Scientist: A glutamate on a helix stands out in this otherwise lysine-rich site. The target is a Saccharomycetales ribosomal protein/NADH dehydrogenase domain-containing protein: MSTKLVLSKSLRELRFFFSQTGSESAAVKSFLNKEYKTIKDSNPHLPVLIRECSNISPALIMRFEKGVEVKKSLDKLTEEEISSVLTKAIN

The binder is a nanobody, numbered sequentially along its chain, and starts as: QLQLVESGGGLVQAGGSMRLSCAASGFTDDTRVGWHRQAPGKQRELVAKILYEFIKYDDSVKGRFTISRDNTKNTVYLQMNSLKVEDTAVYYCAAIDIDDIPPRSYWGQGTQVTVSS

Computed backbone of the complex, before any changes:
């Protein structure tokens, strides 16, 4: 079981976007339900913003130092793939 | 448009091996690639997929099939070992680019694999 998820020191903010009711957002919602506490405990000073919107494609936006943003789709991904997107971006 | 071309299919005896290739005009690290198959009269089903270090196989092929990626050749492979008659199908390469929101899906034309008893 995951007990630690330390993200890059250059990462300044995570924003998760998903729809309240769409099936395409089910994986991201399940991922956050399971991993949000681990992410926050491992990265206590990192803002993690959760944005539930109508009729949007699920996505993750990562803001790094110097205002650099990286955007990735989470549509059609499993929870495990979503975890890999997050960990790949920090390494 | 991303172009996907499968190759490597053909006739093989049960118990044999075969390697399929999916050549692309340009994979990135953020391209999830999968192999699907469709047997006559059946629905298309996922066989294997790869994104970064994450690899997933259908239960029916675990331990027998291996998906791999060669970024220097923009090619994804499916190594199929211990082939069975039920593996007979048209095999399709598919890709999803997660840099697009919403993501775009791409499919190849398929390659026939026939396993004889």
């Amino acid at each position: 079981m995951s007990t630690k998820l330390v993200l890059s020191k250059s990462l300044r903010e995570l924003r998760f976007f998903f729809s309240q009711t769409g099936s395409e957002s089910a994986a991201v919602k399940s991922f956050l339900n399971k991993e949000y506490k681990t992410i926050k405990d491992s990265n206590p000073h990192l803002p993690v913003l959760i944005r539930e919107c109508s009729n949007i494609s699920p996505a993750l936006i990562m803001r790094f130092e110097k205002g650099v943003e990286v955007k990735k789709s989470l549509d059609k991904l499993t929870e495990e793939e979503i975890s890999s997107v997050l960990t790949k971006a920090i390494n | 448009q991303l172009q996907l071309v499968e190759s490597g299919g053909g006739l093989v005896q049960a118990g044999g091996s075969m390697r399929l290739s999916c050549a692309a005009s340009g994979f990135t690290d953020d391209t999830r690639v999968g192999w699907h198959r469709q047997a006559p009269g059946k629905q298309r089903e996922l066989v294997a997929k790869i994104l970064y270090e994450f690899i997933k196989y259908d239960d029916s092929v675990k331990g027998r099939f291996t998906i791999s990626r060669d970024n220097t050749k923009n090619t994804v492979y499916l190594q199929m070992n211990s082939l069975k008659v039920e593996d007979t199908a048209v095999y399709y390469c598919a890709a999803i680019d997660i840099d697009d929101i919403p993501p775009r899906s791409y499919w190849g034309q398929g390659t026939q694999v026939t396993v004889s008893s």

Colleague: The structures and binding effects here are all computed predictions, with no experimental measurements behind them.

Scientist: The binder's F54, in CDR2, rests against target helix residues E80 and E81. Is F54Y an improvement or a regression?

Colleague: A large predicted improvement, and it becomes the baseline. Tyrosine keeps those contacts, and the binder's R32 now also packs against E81. The hydroxyl may suit this acidic surface better than a bare ring.

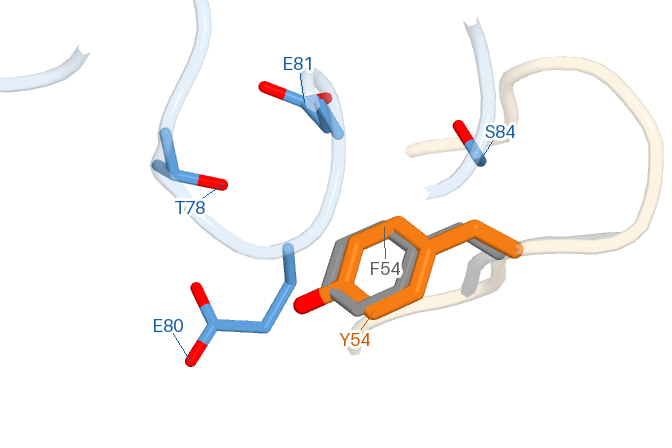
F54Y beside target T78, E80, E81 and S84, with the old side chain gray, the new one orange and target residues blue. Dashes in these pictures mark polar contacts in a single prediction; the text goes by what most predictions agree on, which may be fewer bonds.

Scientist: The binder's L51 touches target L77 and E81, while Y52 lies across the helix at S84, V85 and K88. Does L51Y+Y52L reduce affinity?

Colleague: Yes, predicted affinity falls sharply. The mutant has no reliable pose, so contacts cannot explain the loss or apportion blame.

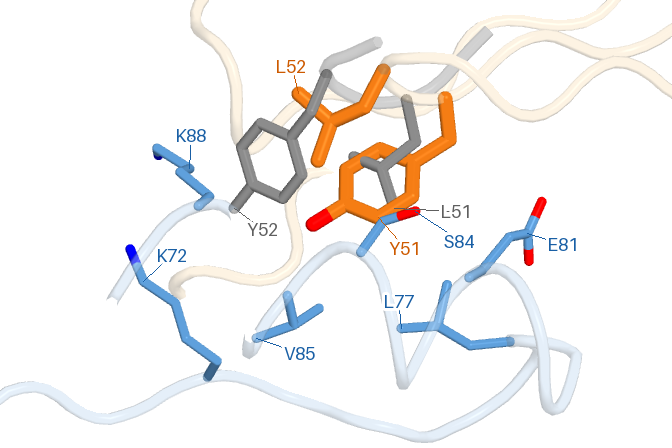
L51Y+Y52L with target L77, E81, S84, V85 and K88.

Scientist: In CDR3, I96 leans on the target's loop residue K76. Does I96L make the binder stickier?

Colleague: Yes, stickier in the predictions, so the baseline takes it on. Leucine also contacts K76; its branching farther from the backbone may fit the lysine's hydrocarbon stem better.

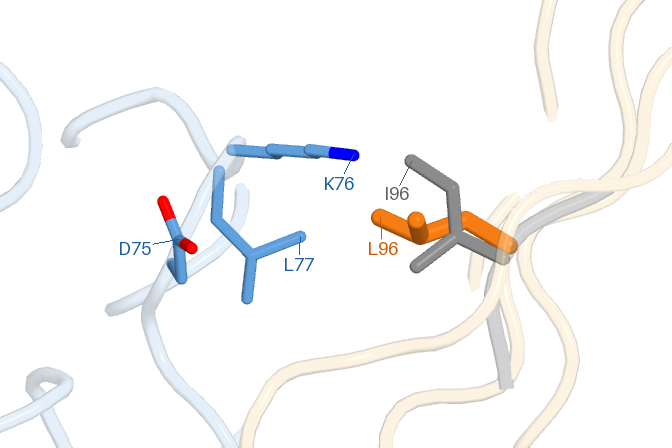
I96L beside target D75, K76 and L77.

Scientist: The binder's I98 meets target K72 and L77, with a backbone hydrogen bond to S73. How does I98N stack up against the baseline?

Colleague: Far behind on predicted binding. Asparagine keeps that bond and adds another to S73's backbone, but leaves K72 and L77. The extra bond probably cannot repay the lost nonpolar packing.

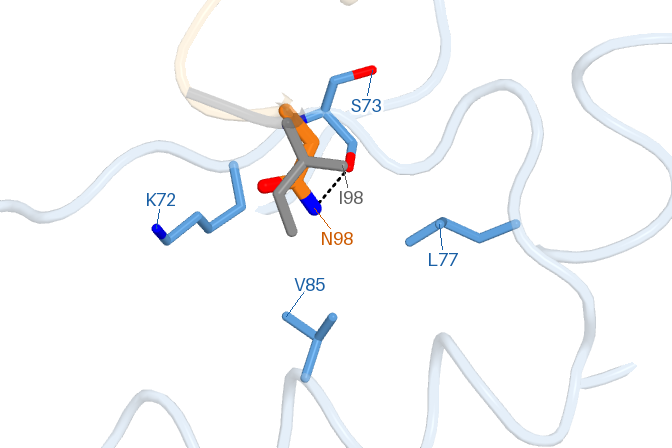
I98N with target K72, S73, L77 and V85.

Scientist: Back to the binder's Y52, over target S84, V85 and K88. Could Y52E cost some grip?

Colleague: Yes, the modelled grip loosens greatly. Glutamate forms a salt bridge with K88 but gives up S84 and V85, suggesting that charge pairing is a poor substitute for the ring.

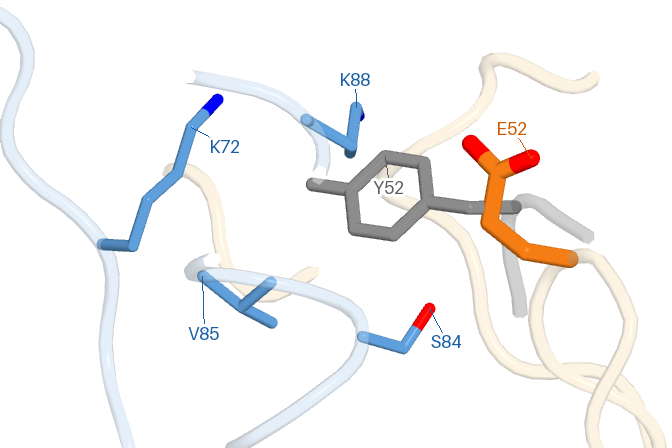
Y52E with target K72, S84, V85 and K88.

Scientist: D100 in CDR3 only grazes target S73. Is D100N neutral for binding?

Colleague: Yes, it is predicted to be about neutral, and the baseline stays. Asparagine is just as peripheral, so this charge seems to matter little.

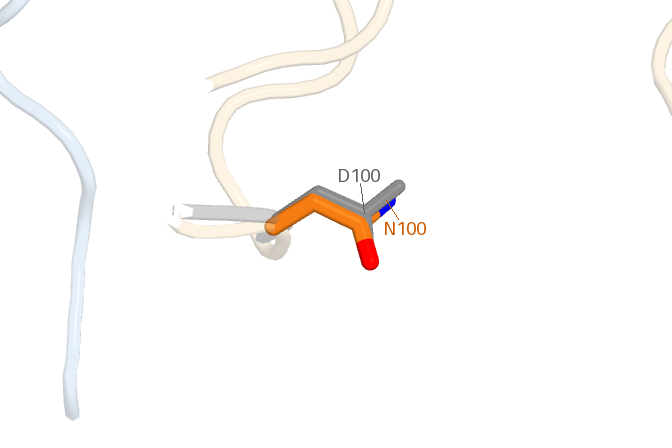
D100N, with no target residue near enough to draw.

Scientist: The binder's I101 sits on target strand residues A59, K72 and S73, and P102 skims the target's S57 and D75. Is I101Y+P102H an improvement or a regression?

Colleague: A predicted regression. Tyrosine contacts target K71 instead, while histidine just brushes S57. Losing isoleucine's seat may be responsible, though the edits are not separated.

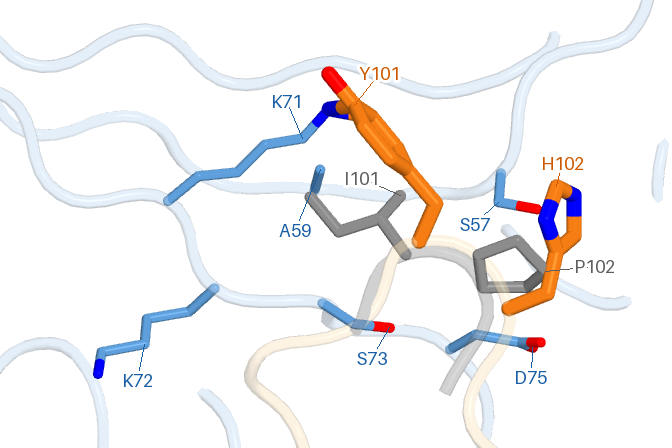
I101Y+P102H with target S57, A59, K71, K72, S73 and D75.

Scientist: The baseline's L96 lies against target K76. Does L96V reduce affinity?

Colleague: Yes, computed affinity drops steeply. Valine still touches K76, so the contacts alone don't explain it. Perhaps a shorter side chain, branched near the backbone, fits less snugly.

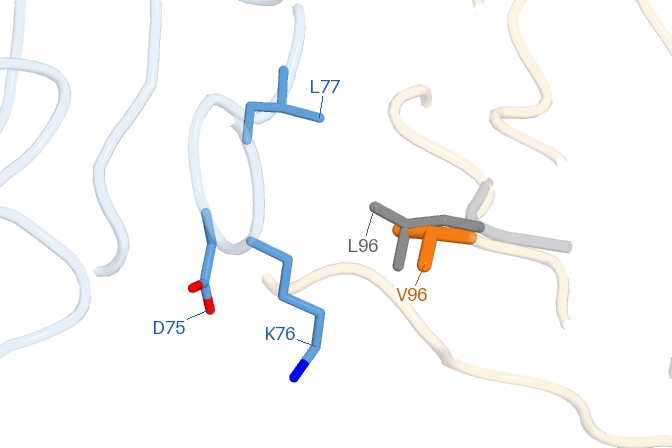
L96V beside target D75, K76 and L77.

Scientist: The binder's I101 covers target A59, K72 and S73, while S105 hardly reaches target K76. Does I101W+S105E make it stickier?

Colleague: No, it is expected to be less sticky. Tryptophan keeps A59 and S73 and adds target S57 and K71, but loses K72; glutamate stays at K76's fringe. The bulky ring may fit poorly, but either edit could be responsible.

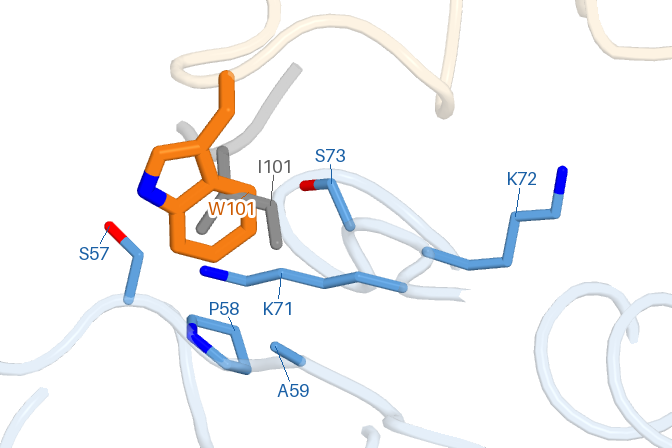
I101W with target S57, P58, A59, K71, K72 and S73.

Scientist: How does Y52D, replacing the ring on target S84, V85 and K88, compare with the baseline?

Colleague: Far behind it in the predictions. Aspartate touches only K88, without a salt bridge. It probably sacrifices packing while bringing a charge this spot doesn't suit.

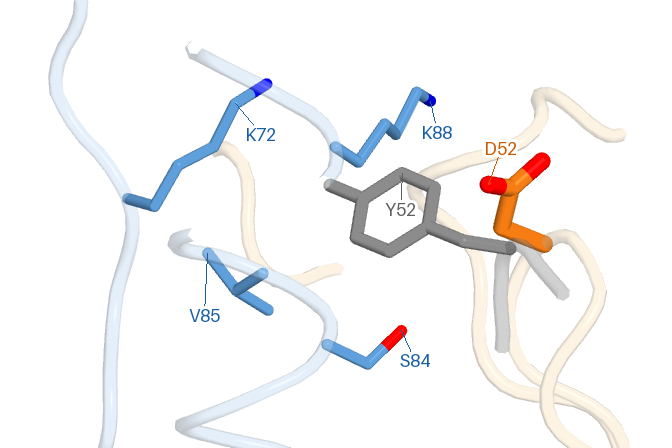
Y52D with target K72, S84, V85 and K88.

Scientist: Could Y52W, at that same helix patch, cost some grip?

Colleague: Yes, the predicted grip is much looser. Tryptophan retains tyrosine's partners, but the binder's R32 and K49 stop packing against target E81. The larger ring may disturb the neighboring fit.

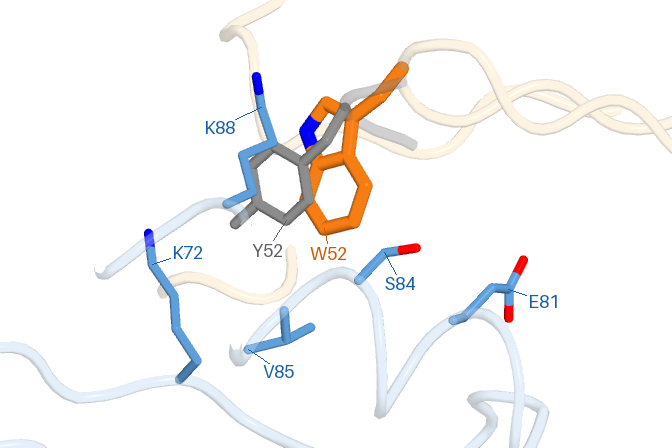
Y52W with target K72, E81, S84, V85 and K88.

Scientist: The baseline's L51 contacts target E81. Is L51Y alone neutral?

Colleague: No, it is predicted to be detrimental. Tyrosine reaches target E81, S84 and V85, but the binder's Y52 loses V85 and its K49 no longer packs against E81. The new ring seems to crowd its neighbors.

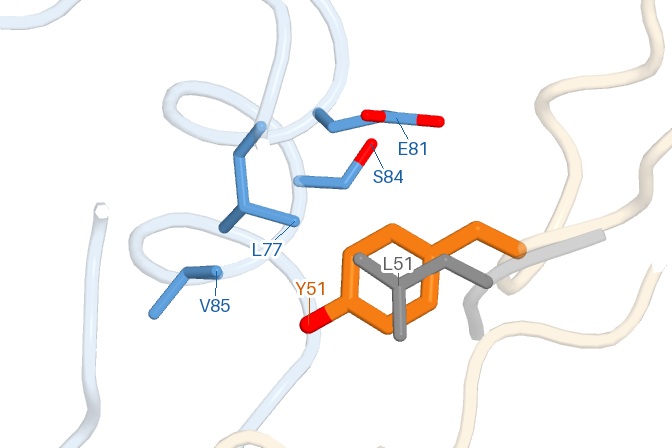
L51Y with target L77, E81, S84 and V85.

Scientist: R32 in CDR1 packs and forms a salt bridge with target E81, and hydrogen-bonds to K76's backbone. The binder's I101 rests on target A59, K72 and S73. Is R32W+I101T an improvement or a regression?

Colleague: A large predicted regression. No dependable pose emerges for this mutant. Removing arginine's charge is a plausible cause, but I101T may contribute.

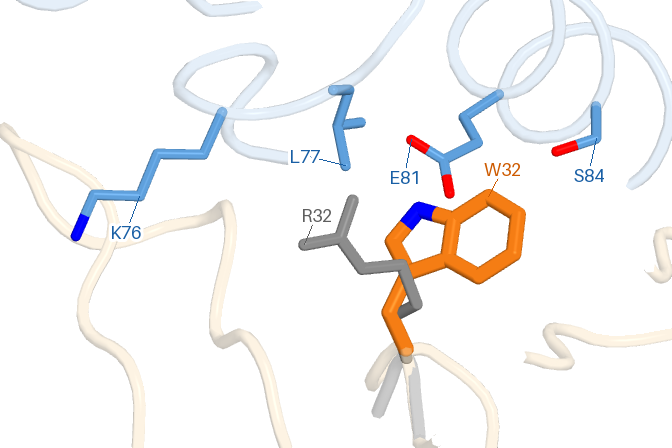
R32W, with the mutant laid onto the earlier design's pose, beside target K76, L77, E81 and S84.

Scientist: Does R32N alone, replacing that link to target K76 and E81, reduce affinity?

Colleague: Yes, predicted affinity decreases greatly. Asparagine merely brushes target L77 and E81. Short and uncharged, it apparently cannot stand in for arginine's salt bridge or backbone bond.

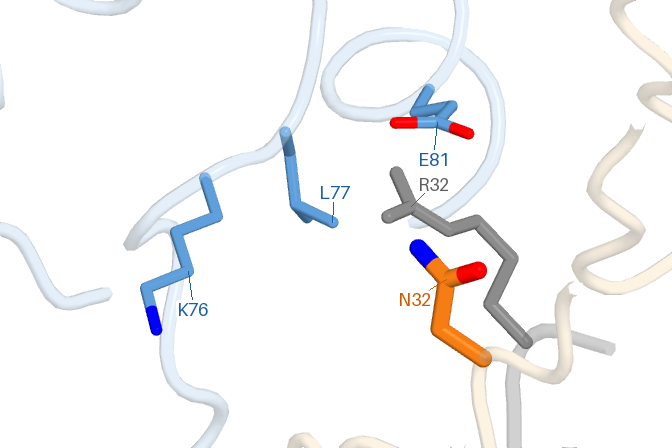
R32N with target K76, L77 and E81.

Scientist: Y52G removes the side chain covering target S84, V85 and K88. Is the binder stickier?

Colleague: No, less sticky as modelled. Glycine makes no lasting target contact. The penalty is smaller than with glutamate, aspartate or tryptophan, so an ill-suited side chain may cost more than a gap.

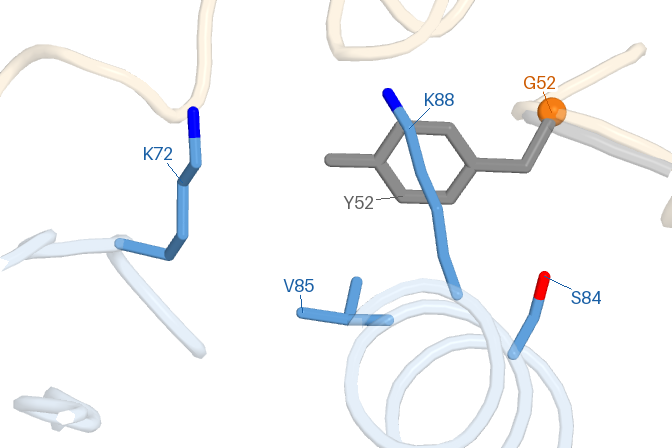
Y52G with target K72, S84, V85 and K88.

Scientist: The binder's L51 and L96 touch target E81 and K76, respectively. How does L51Y+L96V stack up?

Colleague: Far behind the baseline on computed binding. Its pose is too uncertain to read contacts from, but each edit is also unfavorable alone.

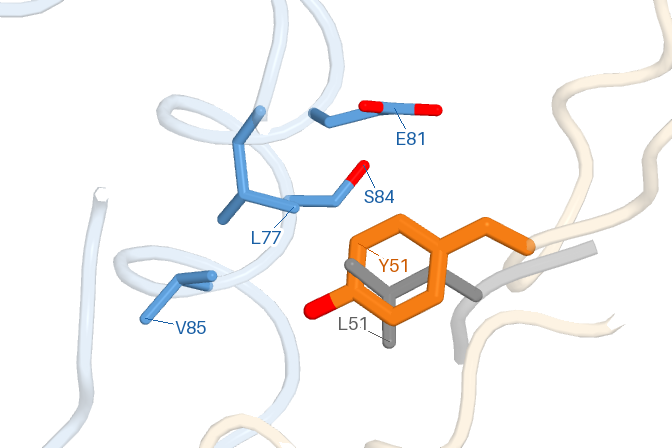
The L51Y edit of this mutant, with target L77, E81, S84 and V85.

Scientist: In CDR3, D99 forms a salt bridge with target K72, and D100 grazes target S73. Could D99G+D100Y cost some grip?

Colleague: No, the predicted grip tightens, and both edits join the baseline. The salt bridge goes, glycine and tyrosine only skim target K71 and S73, respectively, and the binder's I98 gains packing against S73. The loop may settle more comfortably, but the contacts explain little, and neither edit can take sole credit.

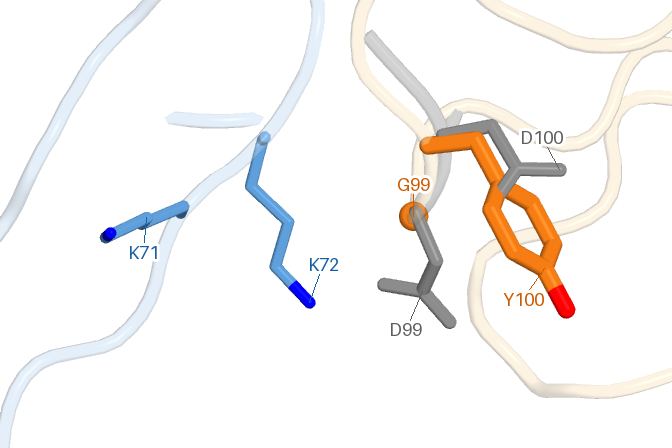
D99G+D100Y with target K71 and K72.

Scientist: The binder's R32 still spans target E81 and the K76 backbone. Is R32H neutral?

Colleague: No, the computed effect is detrimental. Histidine hydrogen-bonds to E81 but loses the salt bridge and the reach to K76. That remaining bond may explain why the penalty is milder than asparagine's.

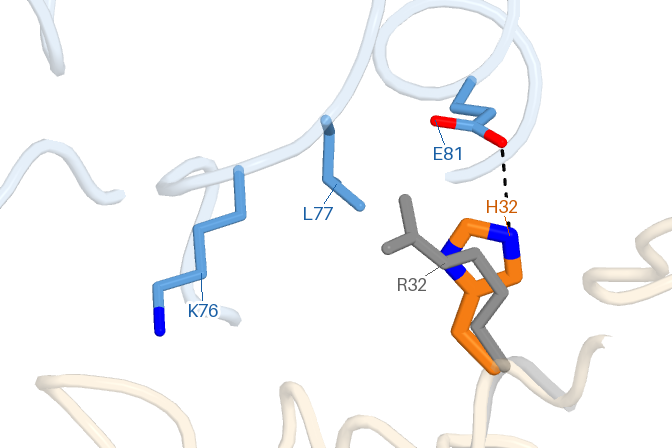
R32H with target K76, L77 and E81.

Scientist: Which design ranks highest overall?

Colleague: F54Y+I96L+D99G+D100Y, predicted to bind far better than the start, with a confidently modelled interface: QLQLVESGGGLVQAGGSMRLSCAASGFTDDTRVGWHRQAPGKQRELVAKILYEYIKYDDSVKGRFTISRDNTKNTVYLQMNSLKVEDTAVYYCAALDIGYIPPRSYWGQGTQVTVSS

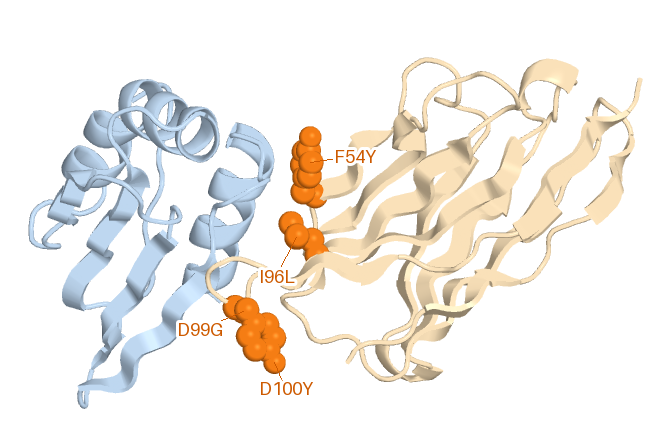
The final complex, with the target pale blue, the binder pale orange and side chains that differ from the start as orange spheres.

Scientist: What does this target want from a binder?

Colleague: The predictions favor long, positive side chains around target E81, supplied by the binder's R32 and K49, although K49 is never varied. Along that helix, they favor leucine at binder position 51 and tyrosines at 52 and 54. In CDR3, they favor aliphatic packing: L96 against target K76, I98 against L77 with its backbone bonded to S73, and I101 over A59, K72 and S73, though I101 is only varied alongside other edits. The binder's D30 pairs with target K72, but positions 99 and 100 need no acidic side chains.

They argue against shortening the binder's R32, putting valine at 96 or asparagine at 98, crowding 51 or 52 with larger side chains, and trading Y52 for an acid or glycine. Despite the target's many lysines, a well-shaped side chain appears to count for more than added negative charge.